# Side-chain replacements in a minibinder against a Bradyrhizobium GIY-YIG domain-containing protein

Target, a GIY-YIG domain-containing protein from Bradyrhizobium: MSNIPLSELVKKPFVPVYCSWTGASGALYQFQLDALGSITYFPMSGVYIFSRDLGGGSHYPVYVGETDSFQRRLTDQLWAHHALDAIRKHGATHINTLSIAGDRAKRLYVETDLRNALNPPCNKQ

Starting minibinder, 89 residues: QERERERERERERERERTARELSPANKSYDEIIELLKRMLILNYRRPAFYSSMSSGQRAELPSLIKINIDALKRMDPNFNLQDVYASIQ

Backbone model:
Amino acid sequence: MSNIPLSELVKKPFVPVYCSWTGASGALYQFQLDALGSITYFPMSGVYIFSRDLGGGSHYPVYVGETDSFQRRLTDQLWAHHALDAIRKHGATHINTLSIAGDRAKRLYVETDLRNALNPPCNKQ
Amino acid sequence: QERERERERERERERERTARELSPANKSYDEIIELLKRMLILNYRRPAFYSSMSSGQRAELPSLIKINIDALKRMDPNFNLQDVYASIQ
């Protein structure tokens, strides 16, 4: 274990890993990519994607959703997510997040744009 | 014994340095905002080295975050934590 003081750890740079997804509109969205269970989330609103790592930087889209709080949906209530059984059955390994500040209409548009393009298996309703 | 005492003194100096550097005391509003952003990133985005931090270090972050939020609220009655989250994105 390193004895680096907390004041120095706070200063360390953080470089997120990203994954891009294209919507039906042709819009390219850059999501932050995190392994399932590796982080906790801010109480931010936006769109999220459960994905399966295919190797080589490629991901398969398992489920697309939206929330007014990533912290509530993806940290506090992850195990109670209504589609979780199906998501795990399809081998999801990662969560992708795109924060969208502002009203619900904006994040619903992005969610729909991605659902229409990606047709995720766990969004069948 | 002597090495153990020396390590205890070093940890105490580190705690004092951390309290000075990561508290809102003697900092401008903008300095506290930037500090808060860094602590929020560390606590929530958890870069790879987060899991190798001591349990005490990890437990200290929420308290430091709260102290700095409370200071910002006292300095600015219109302070809104959601604006800070949005600026991190």
């Amino acid at each position: 274990m390193s004895n680096i003081p907390l004041s120095e750890l706070v200063k360390k740079p953080f470089v997120p890993v990203y994954c891009s997804w294209t919507g039906a509109s042709g819009a390219l969205y850059q999501f932050q990519l995190d392994a399932l269970g590796s982080i906790t989330y801010f109480p931010m609103s936006g769109v999220y994607i459960f994905s399966r790592d295919l190797g080589g930087g490629s991901h398969y889209p398992v489920y697309v959703g939206e929330t007014d709080s990533f912290q509530r949906r993806l940290t506090d209530q992850l195990w109670a997510h209504h589609a979780l059984d199906a998501i795990r059955k399809h081998g999801a390994t990662h969560i992708n997040t795109l924060s969208i500040a502002g009203d619900r209409a904006k994040r619903l548009y992005v969610e729909t744009d991605l659902r229409n393009a990606l047709n995720p298996p766990c969004n069948k309703q | 014994q002597e090495r153990e005492r020396e390590r205890e003194r070093e940890r105490e100096r580190e705690r004092e340095r951390t309290a000075r550097e990561l508290s809102p005391a003697n900092k401008s509003y903008d300095e506290i905002i930037e500090l808060l952003k860094r602590m929020l990133i560390l606590n929530y985005r958890r870069p790879a080295f987060y899991s190798s931090m001591s349990s005490g270090q990890r437990a200290e972050l929420p308290s430091l975050i709260k102290i700095n939020i409370d200071a910002l609220k006292r300095m600015d009655p219109n302070f809104n934590l959601q604006d800070v989250y949005a600026s991190i994105q």

The site included a helical stretch of the target carrying Leu6, Ser7, Leu9 and Val10, a target loop bearing Lys12, Pro13 and Phe14, and another running from Gly37 to Met44. It offered hydrophobic side chains for packing and exposed backbone groups for hydrogen bonding. All structures and binding effects described here were predicted by computation, and none was measured.

Each mutant was made from, and compared with, the parent sequence, meaning the best design up to that point. Target residues are labelled as such, and all others belong to the binder.

Mutant 1. P47R/F49I likely disfavored complex formation, according to the prediction. In the parent sequence, Pro47 of helix 3 rested on target Phe14, and Phe49 on target Leu9 and Lys12. The mutant could not be placed reliably, so its contacts were unknown and neither replacement could be singled out. The pair was dropped.

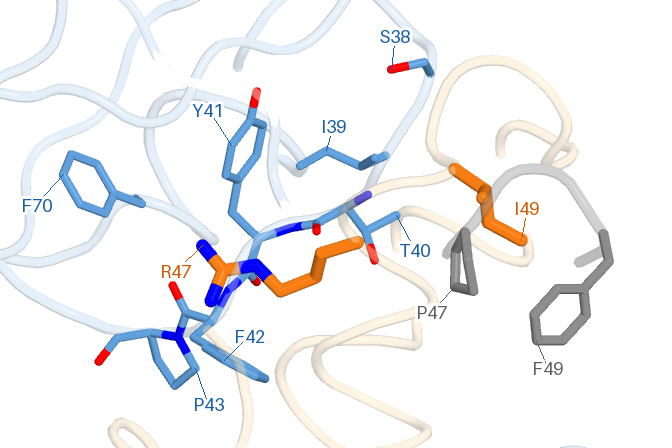
P47R/F49I laid onto the parent pose near target Ser38 to Pro43, with old side chains gray, new ones orange and target residues blue. Dashes in these pictures mark polar contacts in a single prediction; the text goes by what most predictions agree on, which may be fewer bonds.

Mutant 2. The R38G/R45K variant showed better predicted binding and became the parent sequence. In helix 2, Gly38 gave up most of the arginine's contact with target Val10, while Lys45 kept target Phe14 and Phe42 but left target Gln32. Ile88 now reached target Phe14 and Gln89 met target Gln32, although Glu60 lost target Leu6. The slimmer lysine may have made room for the binder's C-terminus.

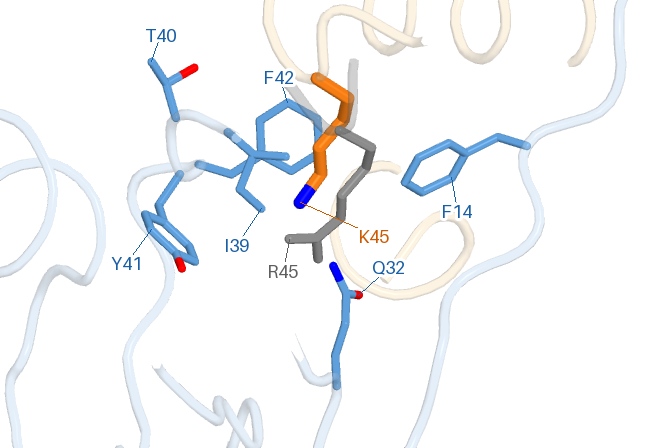
R45K with target Phe14, Gln32 and Ile39 to Phe42.

Mutant 3. F49W/Q82N appeared to impair modelled binding and was discarded. Phe49 had touched target Lys12, whereas Trp49 spread over target Leu9, Lys12, Pro13 and Phe14 and hydrogen-bonded to the target Leu9 backbone. Asn82, a methylene shorter than glutamine, lost the hydrogen bond to the target Pro43 backbone, and the recent contacts of Ile88 and Gln89 disappeared. Those losses may have outweighed the indole's broader footprint.

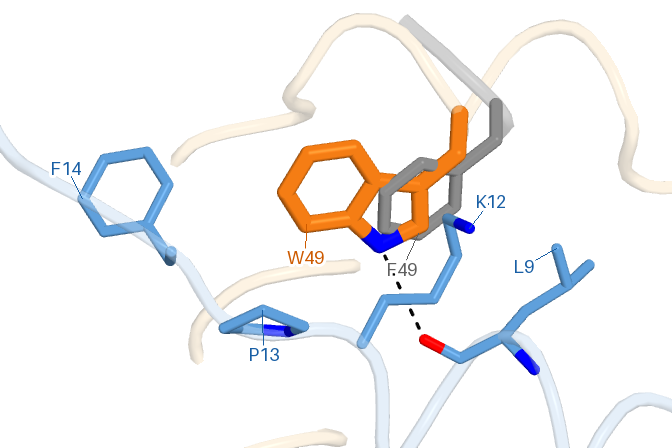
F49W with target Leu9, Lys12, Pro13 and Phe14.

Mutant 4. The F49Y/I88W variant was predicted to associate far less readily than the parent sequence. Phe49 had lain against target Lys12, and Ile88 against target Phe14 and Phe42. Both replacements added bulk, which might have crowded the interface, but no dependable structure emerged to check this. Neither was kept.

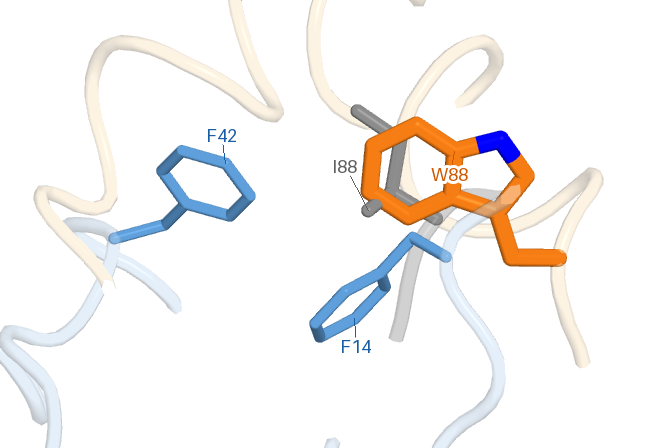
I88W laid onto the parent pose beside target Phe14 and Phe42.

Mutant 5. After N43Q/F49I, predicted binding improved, and both replacements were carried forward. Ile49 touched target Leu9 as well as target Lys12, while position 43 made no persistent contact before or after. Lys45 gained a hydrogen bond to the target Thr40 backbone, and Thr18 drew away from target Leu6. A compact aliphatic residue may have suited position 49, which would implicate P47R in mutant 1, although F49I was never tested alone.

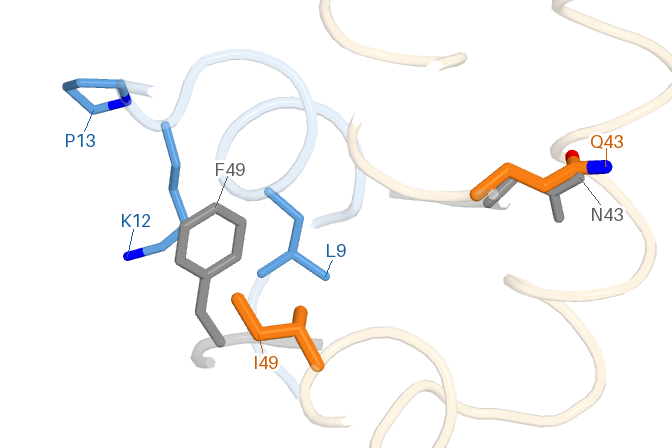
N43Q/F49I with target Leu9, Lys12 and Pro13.

Mutant 6. L35D/Q57I was a probable wash in the prediction, so the parent sequence stayed. Leu35 had only grazed target Val10 and Lys11, and Asp35 formed a salt bridge with that lysine. In helix 4, Ile57 exchanged the glutamine's hydrogen bond to the target Ile4 backbone for packing against target Leu6. Gains and losses may have cancelled, or each may have been small.

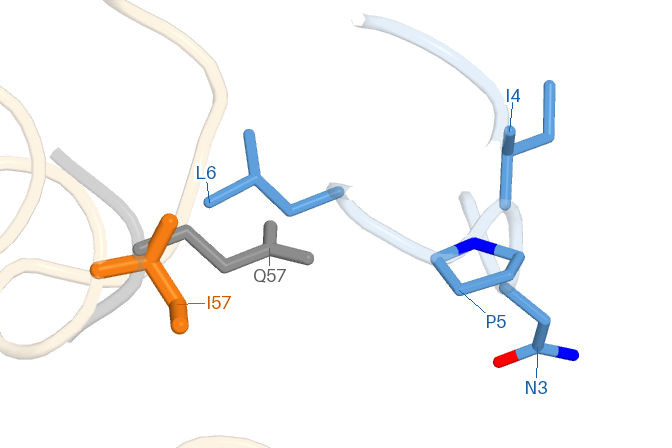
Q57I with target Asn3, Ile4, Pro5 and Leu6.

Mutant 7. G38Y/K45T was predicted to disfavor complex formation strongly and was dropped. Gly38 had skimmed target Val10, while Lys45 had lain along target Phe14, Ile39 and Phe42 and bonded to the target Thr40 backbone. Threonine was presumably too short to do both jobs, but the mutant's placement was too uncertain to confirm this or to reveal the part played by Tyr38.

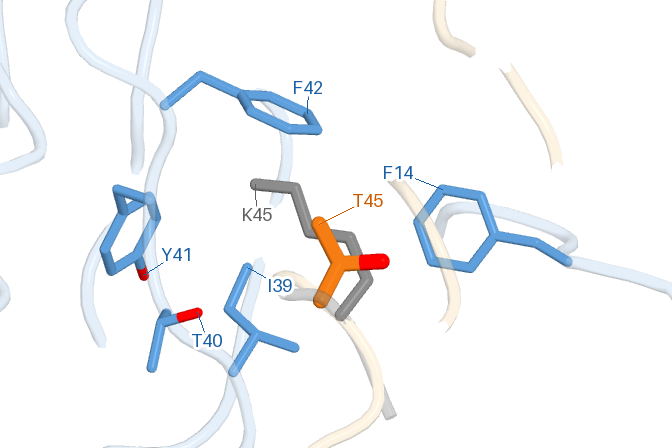
K45T with target Phe14 and Ile39 to Phe42.

Mutant 8. The L22M/L40E variant showed poorer computed binding and was not kept. Met22 in helix 1 retained target Leu6, Ser7 and Val10, and Glu40 still touched target Phe42. Tyr44 gained a hydrogen bond to target Gln71, while Met39 lost target Val10. The contacts gave no clear explanation, though a carboxylate beside a phenyl ring may have been costly to desolvate.

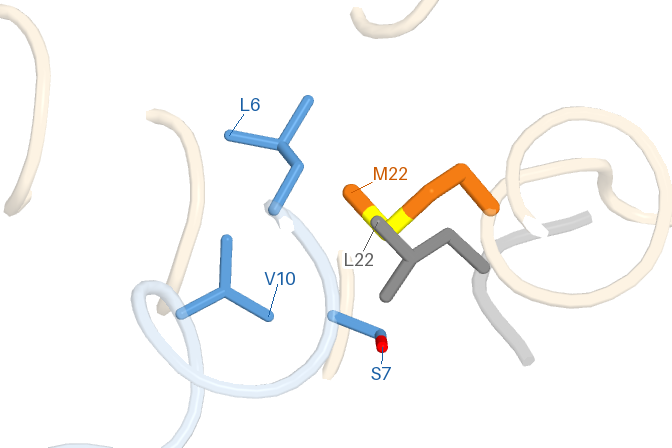
L22M with target Leu6, Ser7 and Val10.

Mutant 9. M39I/Y85V appeared to impair predicted binding severely and was set aside. Ile39 met target Val10 as methionine had. In helix 5, Tyr85 had covered target Phe42, Pro43 and Met44, but Val85 missed the proline, and Gln82 lost its hydrogen bond to that residue's backbone. The broad ring may have helped seat helix 5 on this loop.

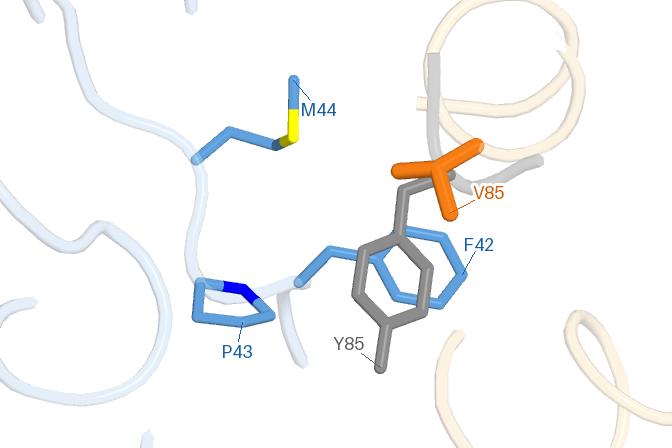
Y85V with target Phe42, Pro43 and Met44.

Mutant 10. The L40I/Y44V variant was expected to associate much less readily than the parent sequence, which was retained. Both positions still touched target Phe42, and Val44 preserved the main-chain hydrogen bonds to target Thr40. Farther away, Gln82 lost its bond to target Pro43. Local contacts explained little, but β-branched residues tend to suit helices poorly and might have unsettled helix 2.

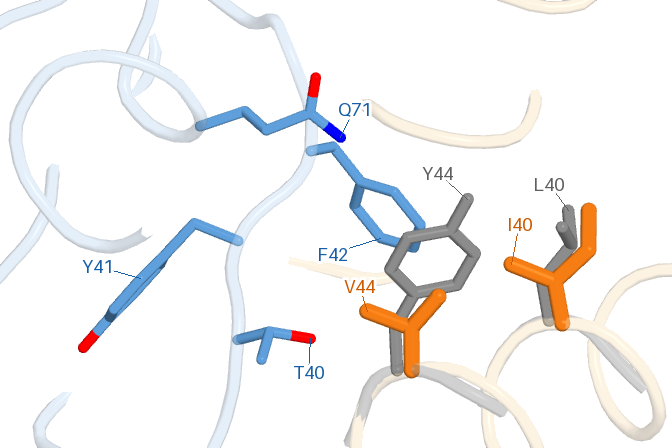
L40I/Y44V with target Thr40, Tyr41, Phe42 and Gln71.

Mutant 11. With T18S/R46Y, modelled binding improved, giving a new parent sequence. Thr18 had merely brushed target Leu6, whereas Ser18 hydrogen-bonded to the target Ser7 backbone. In the loop after helix 2, Arg46 had bonded to the backbone of target Lys12 and Pro13 and touched target Lys12 and Phe14. Tyr46 kept the bond to the proline and lay against target Lys12 and Pro13. Leu61 also reached target Leu6, and the Gln89 backbone bonded to target Gln32, though Ile49 lost target Leu9. Either replacement could have supplied the benefit.

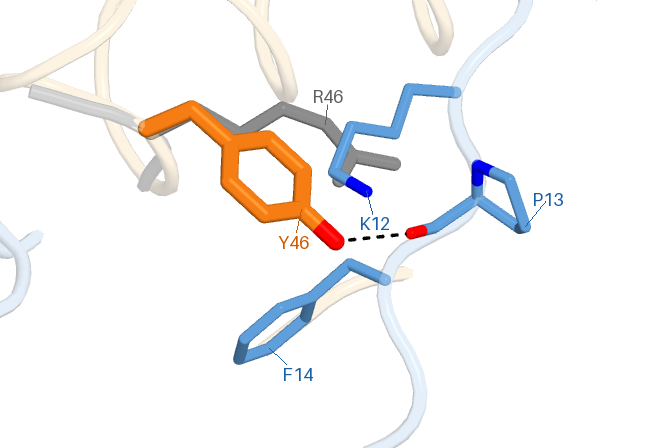
R46Y with target Lys12, Pro13 and Phe14.

Mutant 12. Y46W/I49M was computed to be a probable large impairment and was dropped. Trp46 extended its packing to target Phe14 but lost the hydrogen bond to target Pro13, while Met49 touched target Lys12 as isoleucine had. Leu40 slipped off target Phe42, Lys45 off target Ile39, and Gln89 lost its bond to target Gln32. The larger ring may have been a poor trade for a well-placed hydroxyl.

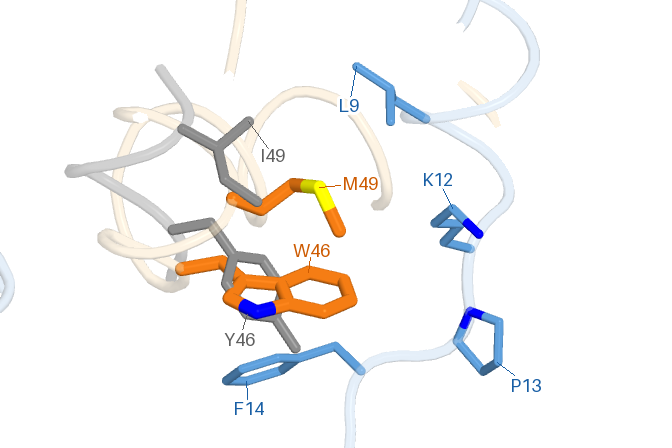
Y46W/I49M with target Leu9, Lys12, Pro13 and Phe14.

Mutant 13. I41L/L64Y likely disfavored complex formation, by a wide predicted margin, and was discarded. Ile41 had pressed against target Phe14, and Leu64 in helix 4 had hardly reached target Leu6. Without a trustworthy model of the complex, altered shape at position 41 could not be distinguished from added bulk at 64.

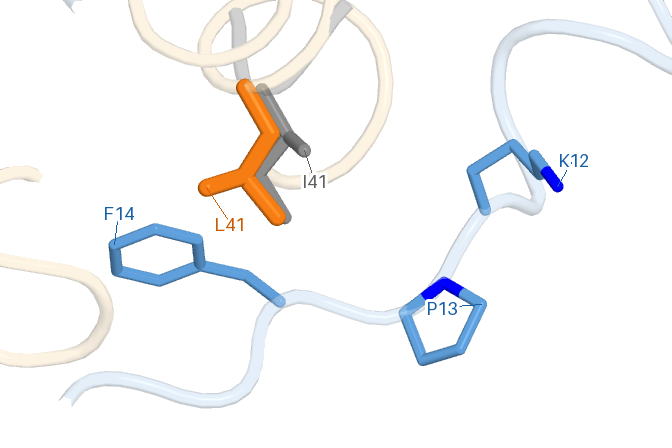
I41L with target Lys12, Pro13 and Phe14.

Mutant 14. The Y85L/A86L variant showed far poorer predicted binding and was not kept. Leu86 made fuller contact with target Met44 than alanine had, but Leu85 lost target Pro43, as valine had earlier. Helix 2 also lost contacts, including Leu40 with target Phe42 and Lys45 with target Phe14. This again suggested that an aliphatic residue could not stand in for Tyr85.

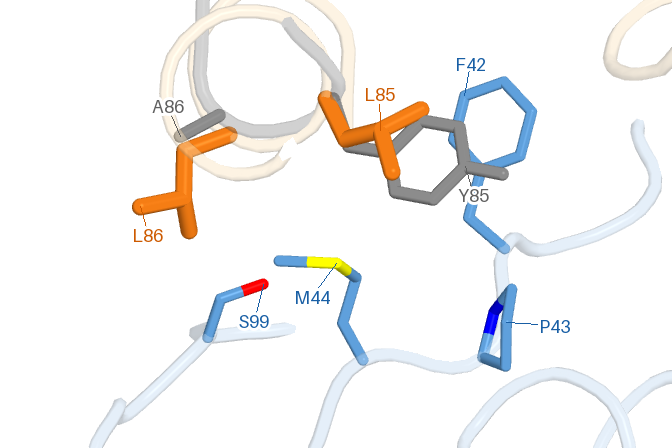
Y85L/A86L with target Phe42, Pro43, Met44 and Ser99.

Mutant 15. S18L/L40V appeared to impair computed binding, leaving the parent sequence in place. Leu18 traded the serine's hydrogen bond to target Ser7 for contact with target Leu6. Val40 stayed on target Phe42, and Gln89 lost its bond to target Gln32. The result was consistent with a useful polar contact at 18, a preference for leucine at 40, or both.

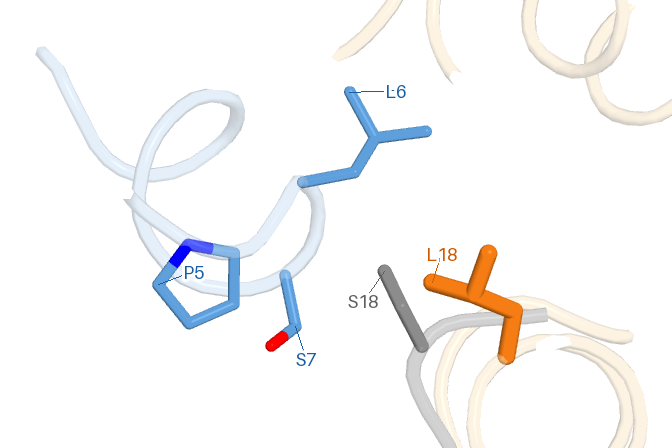
S18L with target Pro5, Leu6 and Ser7.

Mutant 16. The K45R/I49F variant, which restored starting residues, was predicted to associate far less readily and was dropped. Arg45 bonded to target Gln32 but left target Phe42, and it held the target Thr40 backbone through its main chain instead of its side chain. Phe49 scarcely reached target Lys12, and Tyr46 lost both that lysine and its bond to target Pro13. This supported the reading of mutants 2 and 5 without separating the positions.

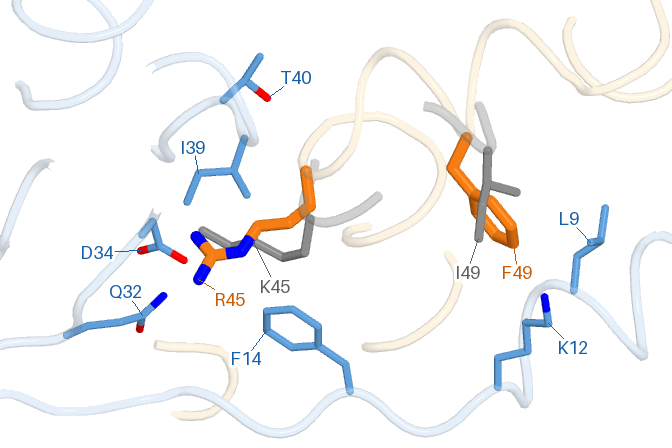
K45R/I49F with target Leu9, Lys12, Phe14, Gln32, Ile39 and Thr40.

Mutant 17. After K45W/M53F, modelled binding deteriorated sharply, and the pair was set aside. Trp45 kept the lysine's packing partners and added target Gln32, but lacked the hydrogen bond to target Thr40. Phe53 added target Leu6 to the methionine's contact with target Leu9. Meanwhile Tyr46 came away from target Lys12 and Pro13, so the extra bulk may have displaced a useful neighbor.

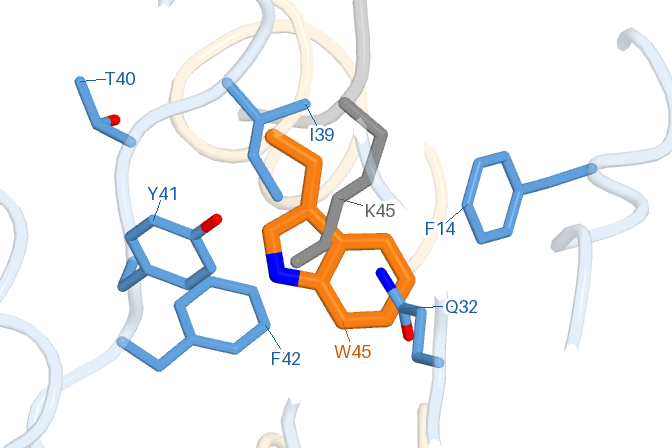
K45W with target Phe14, Gln32 and Ile39 to Phe42.

Mutant 18. G38D/K45Y was a probable major impairment in the prediction and was not kept. Asp38 touched target Val10 more fully than glycine had. Tyr45 preserved packing with target Phe14, Ile39 and Phe42 but lost the bond to target Thr40, and Gln89 lost its bond to target Gln32. Packing alone seemed insufficient at 45, though placing a charge against a valine may also have hurt.

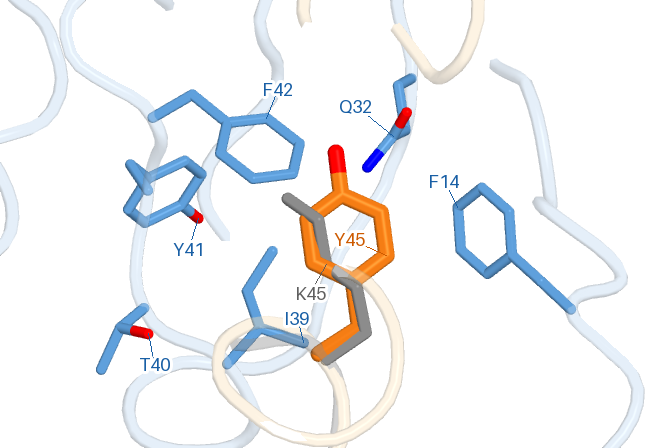
K45Y with target Phe14, Gln32 and Ile39 to Phe42.

Mutant 19. L22Y/A86Y was expected to disfavor complex formation heavily and was discarded. Leu22 had nestled against target Leu6 and Ser7, and Ala86 had lightly touched target Met44. Either tyrosine might have been too large, but the mutant yielded no reliable complex in which to look for a clash.

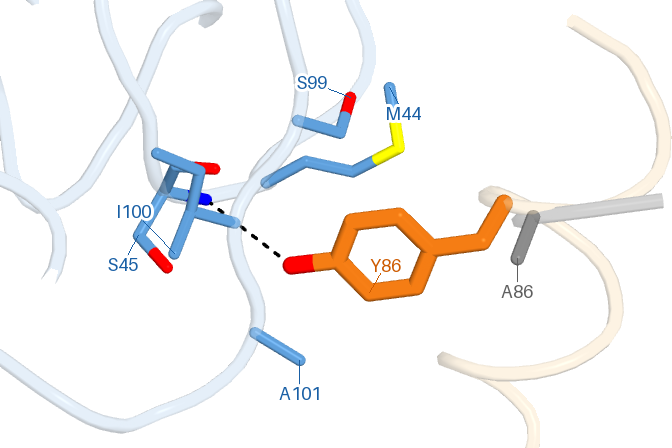
A86Y with target Met44, Ser45 and Ser99 to Ala101.

The best design overall was mutant 11, which carried T18S/R38G/N43Q/R45K/R46Y/F49I. It was predicted to bind far better than the starting minibinder, and its interface was modelled with confidence.

Final sequence: QERERERERERERERERSARELSPANKSYDEIIELLKGMLILQYKYPAIYSSMSSGQRAELPSLIKINIDALKRMDPNFNLQDVYASIQ

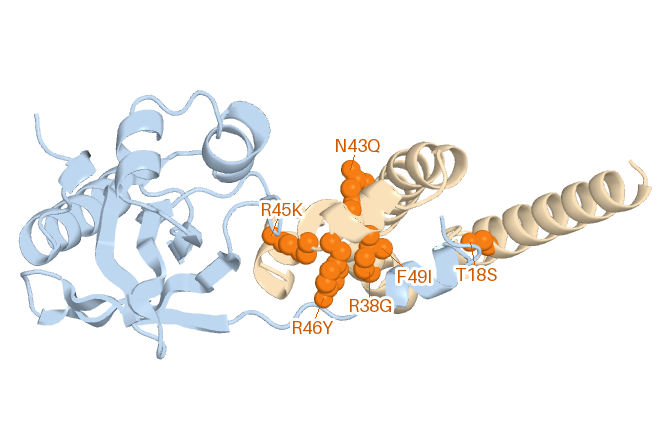
The whole final complex, with the target pale blue, the binder pale orange and the side chains that differ from the start as orange spheres.

Because replacements came in pairs, preferences at single positions remained inferences. At the center of the interface, the predictions favored side chains that combined packing with a hydrogen bond to the target backbone. Lys45 laid its slender chain along target Phe14, Ile39 and Phe42 while bonding to target Thr40, and Tyr46 covered target Lys12 and Pro13 while bonding to the proline. Small, polar Ser18 and longer Gln82 reached the backbone of target Ser7 and Pro43, respectively, and the Tyr44 main chain paired with target Thr40.

Around these bonds, the predictions favored closely fitted hydrophobic residues: Leu22 on the target helix, Leu40 and Tyr44 on target Phe42, Ile41 on target Phe14, compact Ile49 on target Lys12, and aromatic Tyr85 across target Phe42 to Met44. They disfavored mutants that replaced Lys45, removed the ring at 44 or 85, put a charged or β-branched residue at 40, or added bulk at 22, 38, 46, 49, 86 or 88. Extra packing generally did not improve predicted binding when hydrogen bonds to the target backbone were lost in exchange.